The target was the regulatory protein RecX from a Saprospiraceae bacterium, possibly just one domain of it: MENKTPKKWTKENVKLNIETYCVYQERCHEEVRSKLLNHGIYGEFLEEIISDLIENNYLNEERFAIQFAGGKFRIKKWGKVKIKQALLIKKVSAYSVREALSKIGDEEYLQSIKYWIEKRGGIRGNEAYEEKMELIRFLQSKGFEMEWINMAME

The starting binder was this nanobody: EVQLQASGGGLVQAGGSLRLSCAASGSTFRVIRMAWYRQSPGKERELVAKSNAFSTSVADSVKGRFTISNDAAKNTVDLQMNSLKPEDTAVYYCNAQVFFLGSGEITTEGVWGQGTQVTVSS

Residues are numbered sequentially along each chain, without antibody numbering. Every structure and effect here came from computation, and none from experiment.

The site on the target comprised Leu16, Glu19, Thr20, Cys22, Val23, Tyr24, Asn56 and Arg63 in helices, and Glu26, Asn57 and Tyr58 in loops. The nanobody's CDR2 lay against Asn56, Asn57, Tyr58 and Arg63, its CDR3 covered Leu16, Thr20 and Tyr24, and its CDR1 reached both patches. Each design was compared with the template, meaning the best design so far.

## Design 1: F54W

What happened to predicted binding with F54W was that it went up. In CDR2, Phe54 had rested against the target's Asn57, Tyr58 and Arg63. Tryptophan lost a backbone hydrogen bond to Asn57 but kept that packing and also reached Val23, so its larger ring probably covered more nonpolar surface. This became the template.

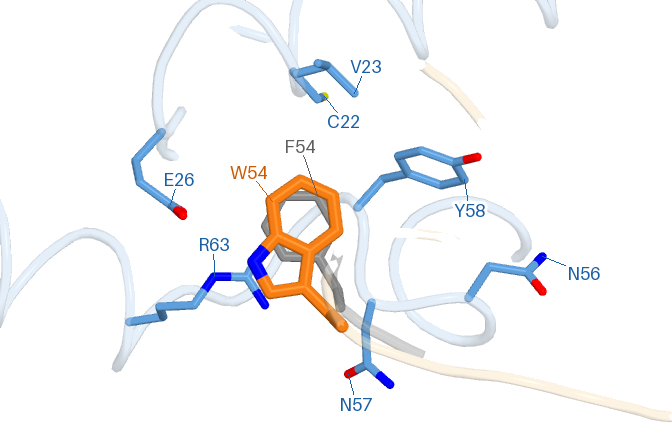
F54W near the target's Val23, Asn57, Tyr58 and Arg63, with the old side chain gray, the new one orange and target residues blue. Each close-up shows one of several predicted models, with close polar atoms joined by dashes; the text goes by what most predictions agree on, which may be fewer bonds.

## Design 2: I32V

Predicted binding with I32V, in CDR1, held about level. Valine, one carbon shorter, traded the target's Leu16 for Glu19, while keeping Thr20 and a backbone hydrogen bond to Tyr58. The exchange seemed to be an even one, and the template stayed.

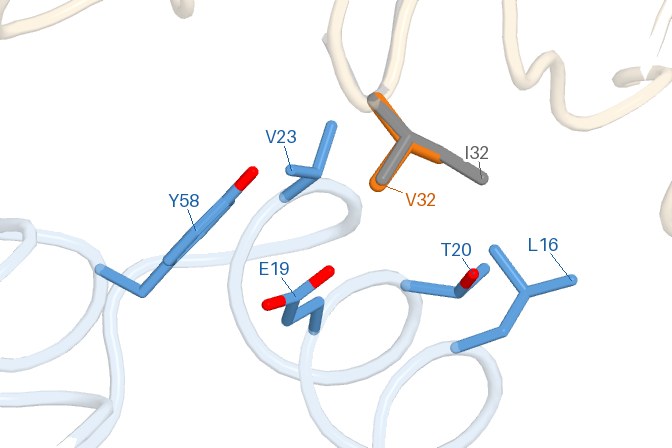
I32V with the target's Leu16, Glu19, Thr20, Val23 and Tyr58.

## Design 3: F99Y

With F99Y introduced, the computed affinity fell. In CDR3, Phe99 lay against the target's Thr20, Val23 and Tyr24, and tyrosine let go of Val23. Its hydroxyl may have been hard to accommodate on this largely nonpolar patch. We kept phenylalanine.

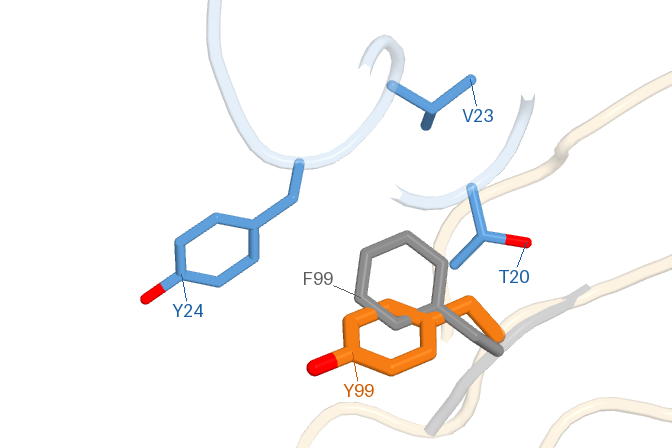
F99Y beside the target's Thr20, Val23 and Tyr24.

## Design 4: Q97I, L101I and T107V

The variant combining Q97I, L101I and T107V, all in CDR3, was predicted to bind more strongly than the template. Ile101 met the target's Tyr24, as leucine had. Ile97 only grazed Leu16, where glutamine had packed, and Val107 lost threonine's faint touch there. The binder's Ile32 and Ile106 also left Leu16.

A potentially repulsive approach between the binder's Arg33 and the target's Lys15 disappeared, but that had also happened with F99Y. The contacts therefore did not explain the gain, and no single mutation could be credited. All three entered the template.

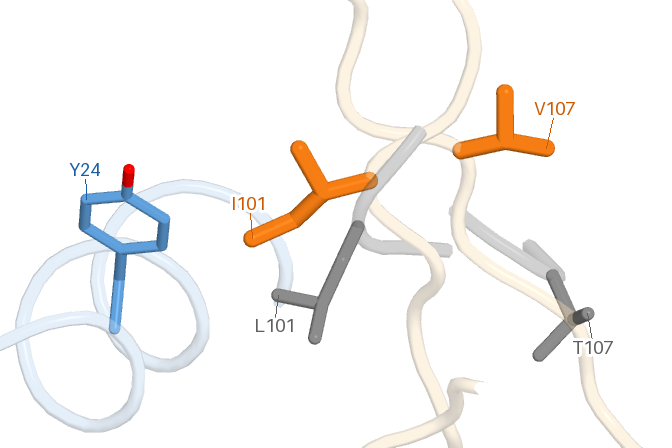
L101I and T107V, shown with the target's Tyr24.

## Design 5: T108P

What T108P did to modelled binding was to lower it. Thr108, in CDR3, had leaned on the target's Leu16, which proline scarcely reached. The binder's Ile106 picked up Leu16 and Thr20, but Ile101 lost Tyr24. Proline restricts the backbone and may have reshaped the loop, so threonine stayed.

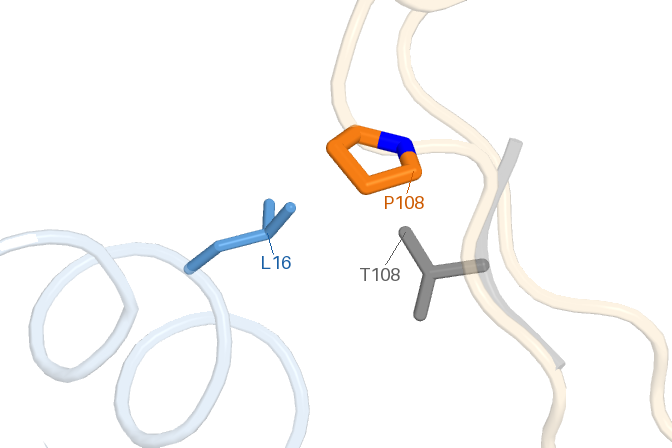
T108P near the target's Leu16, with the old binder overlaid on the new pose.

## Design 6: R30K, I32F and I106F

Predicted binding with R30K, I32F and I106F worsened sharply. In the template, Arg30 in CDR1 hydrogen-bonded to the backbone of the target's Val23 and Tyr24. Ile32 sat among Thr20, Val23 and Tyr58, and Ile106 in CDR3 touched Tyr24. The variant could not be placed reliably, so crowding by the new rings was only a guess. We discarded it.

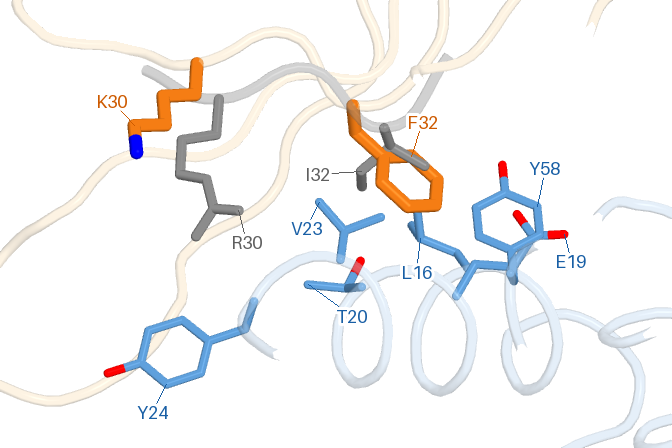
I32F and R30K with the target's Leu16, Glu19, Thr20, Val23, Tyr24 and Tyr58.

## Design 7: I32V

With I32V introduced into the current template, the computed affinity rose. Valine retained the target's Thr20, Val23 and Tyr58 and added Glu19, although the backbone hydrogen bond to Tyr58 went. Meanwhile, the binder's Ile97 settled onto Leu16 and Thr108 gained a hydrogen bond to Thr20.

Perhaps the smaller side chain let the altered CDR3 sit closer. This mutation had been neutral earlier, so its value apparently depended on its surroundings. It joined the template.

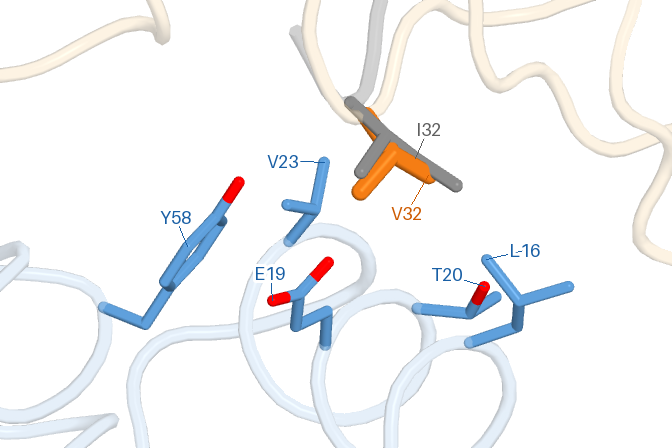
I32V amid the target's Leu16, Glu19, Thr20, Val23 and Tyr58.

## Design 8: F99L

When the F99L variant was assessed, it was predicted to bind less strongly than the template. Leucine still touched the target's Thr20, Val23 and Tyr24, but other contacts shifted. Among the losses were the binder's Val32 against Tyr58, Thr108 against Leu16, and the hydrogen bond from Lys50 to Asn56. A flat phenyl ring probably supported the arrangement better, and we retained it.

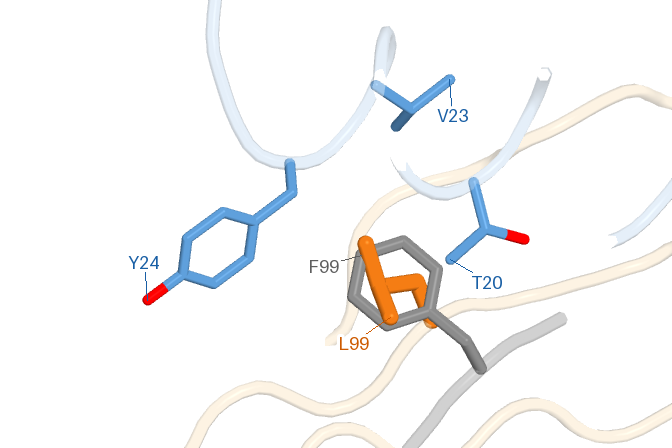
F99L beside the target's Thr20, Val23 and Tyr24.

## Design 9: R33Y

What happened to computed binding with R33Y was that it stayed roughly put. Both side chains at this CDR1 position merely brushed the target's Glu19 and Tyr58, which may explain why removing the charge mattered little. The binder's Val32 lost Val23 and Lys50 lost Asn56, without an evident net cost. The template was unchanged.

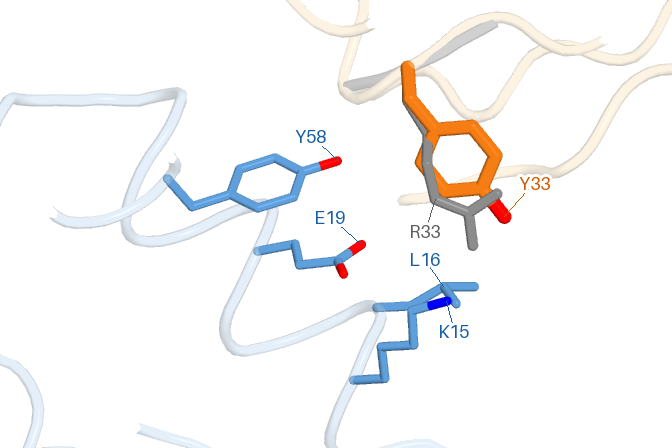
R33Y with the target's Lys15, Leu16, Glu19 and Tyr58.

## Design 10: V32Y, N52Y and W54Y

Predicted binding with V32Y, N52Y and W54Y worsened greatly. Tyr32 gained the target's Leu16 and a hydrogen bond to Glu19, but left Val23 and Tyr58. In CDR2, Tyr52 gave up asparagine's hydrogen bond to the Asn56 backbone, and Tyr54 fell short of Val23.

The whole binder shifted, and its Lys50 and Ser55 also lost their bonds to Asn56. Undoing that polar anchor probably cost more than the new contacts repaid. None of these mutations was kept.

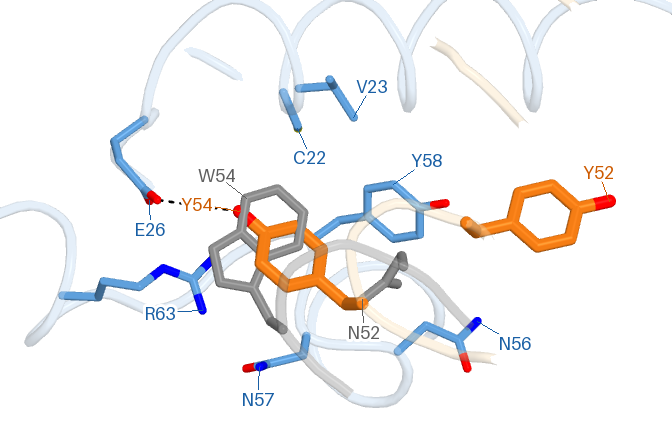
W54Y and N52Y around the target's Val23, Asn56, Asn57, Tyr58 and Arg63.

## Design 11: T108P

With T108P introduced into this later template, the modelled affinity fell steeply. Proline again weakened contact with the target's Leu16, and the binder's Ile97 lost it too. This time threonine's hydrogen bond to Thr20 was also forfeited, plausibly explaining the larger penalty. Threonine remained.

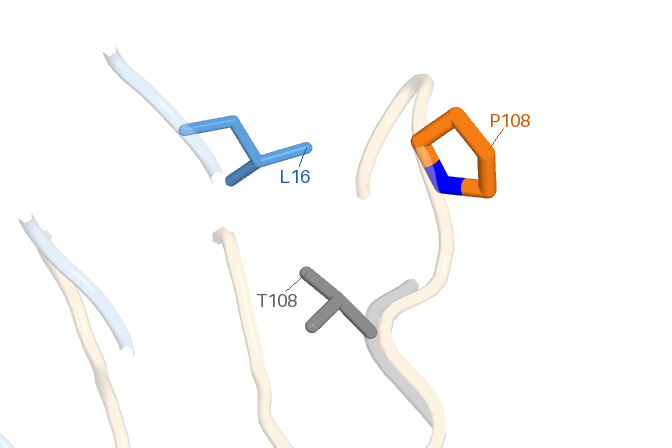
T108P and the target's Leu16, with the old binder superimposed on the new pose.

## Design 12: R33K, W54V and I106L

The variant carrying R33K, W54V and I106L was expected to bind far less strongly than the template, and we set it aside. No dependable binding geometry emerged. Valine could hardly span the target's Val23, Asn57, Tyr58 and Arg63 as tryptophan had, but its effect was not isolated.

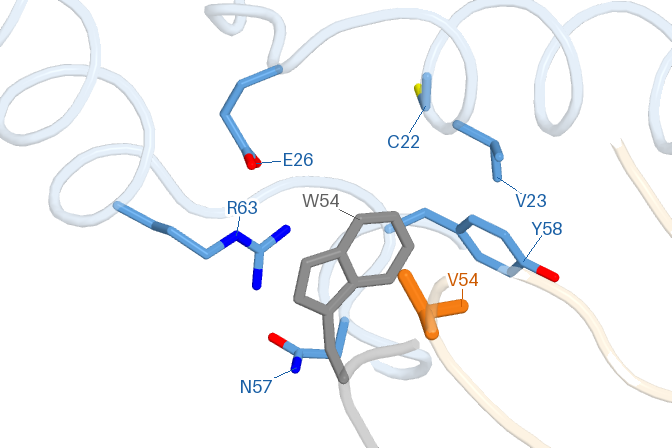
W54V with the target's Val23, Asn57, Tyr58 and Arg63.

## Design 13: F99P

What happened to predicted binding with F99P was that it went down drastically. The binder's position became uncertain. Proline removed the ring that had covered the target's Thr20, Val23 and Tyr24, and may also have distorted CDR3. Phenylalanine stayed.

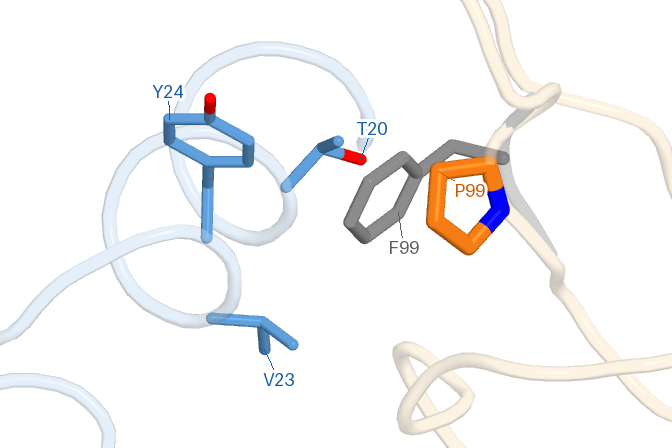
F99P next to the target's Thr20, Val23 and Tyr24.

## Design 14: V32K, R33I and T108I

Computed binding with V32K, R33I and T108I worsened severely. There was no trustworthy complex to inspect. Lysine may have brought charge into valine's snug spot by the target's Val23 and Tyr58, and isoleucine lacked threonine's hydroxyl for bonding to Thr20. The causes could not be separated, and the template stood.

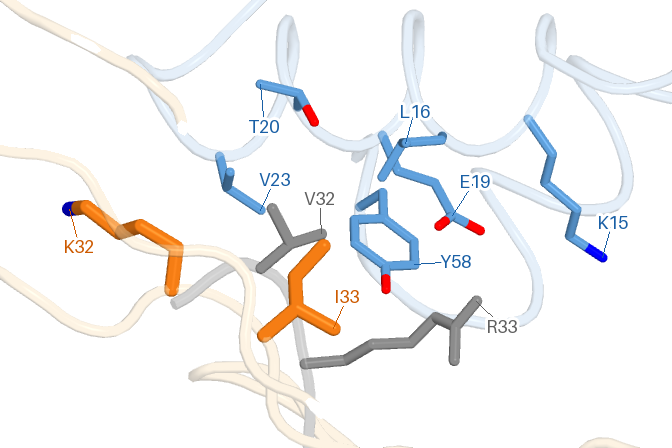
V32K and R33I near the target's Lys15, Glu19, Thr20, Val23 and Tyr58.

## Design 15: K50W, W54L and F99H

With K50W, W54L and F99H introduced, the predicted affinity plunged, and we kept none of them. Again the binder found no convincing placement. Together, the mutations replaced Lys50, the CDR2 partner of the target's Asn56, and both rings touching Val23, which was probably too much to lose.

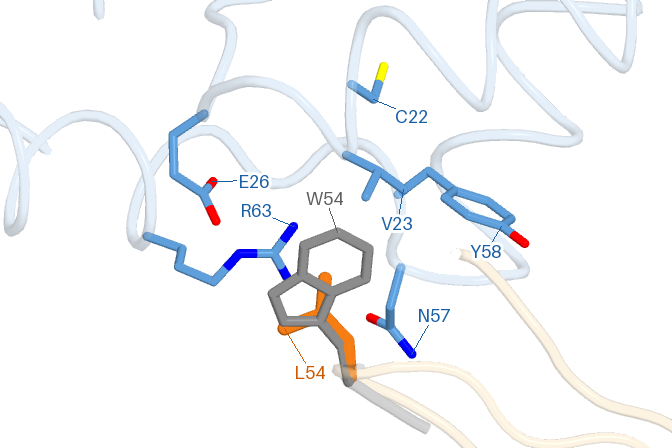
W54L by the target's Val23, Asn57, Tyr58 and Arg63, with the variant overlaid on the earlier design's pose.

## What the target wants

The best overall was design 7, carrying I32V, F54W, Q97I, L101I and T107V. It was predicted to bind far better than the starting nanobody, with moderate confidence in the modelled interface.

Its sequence was: EVQLQASGGGLVQAGGSLRLSCAASGSTFRVVRMAWYRQSPGKERELVAKSNAWSTSVADSVKGRFTISNDAAKNTVDLQMNSLKPEDTAVYYCNAIVFFIGSGEIVTEGVWGQGTQVTVSS

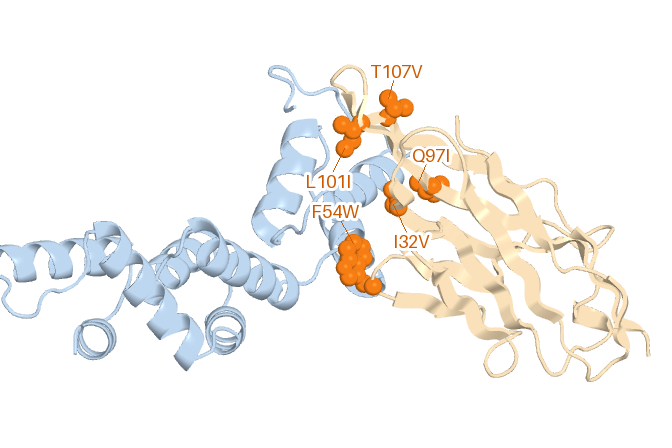
The final complex, with the target pale blue, the binder pale orange and side chains that differ from the start as orange spheres.

The predictions favored nonpolar side chains around the target's Val23: tryptophan at binder position 54, phenylalanine at 99 and, in the later template, a small valine at 32. Isoleucines at 97, 101 and 106 covered the target's Leu16 and Tyr24, though their individual worth was untested.

The favored model also had polar anchors. The binder's Lys50, Asn52 and Ser55 held the target's Asn56, Arg30 bonded to the Val23 backbone, and Thr108 bonded to Thr20. Binder position 33 tolerated tyrosine but gained nothing from it.

The predictions argued against proline at 99 or 108, and against tyrosine or leucine at 99. Bulky or charged residues at 32 and smaller ones at 54 also looked risky, although that evidence came only from combined mutations.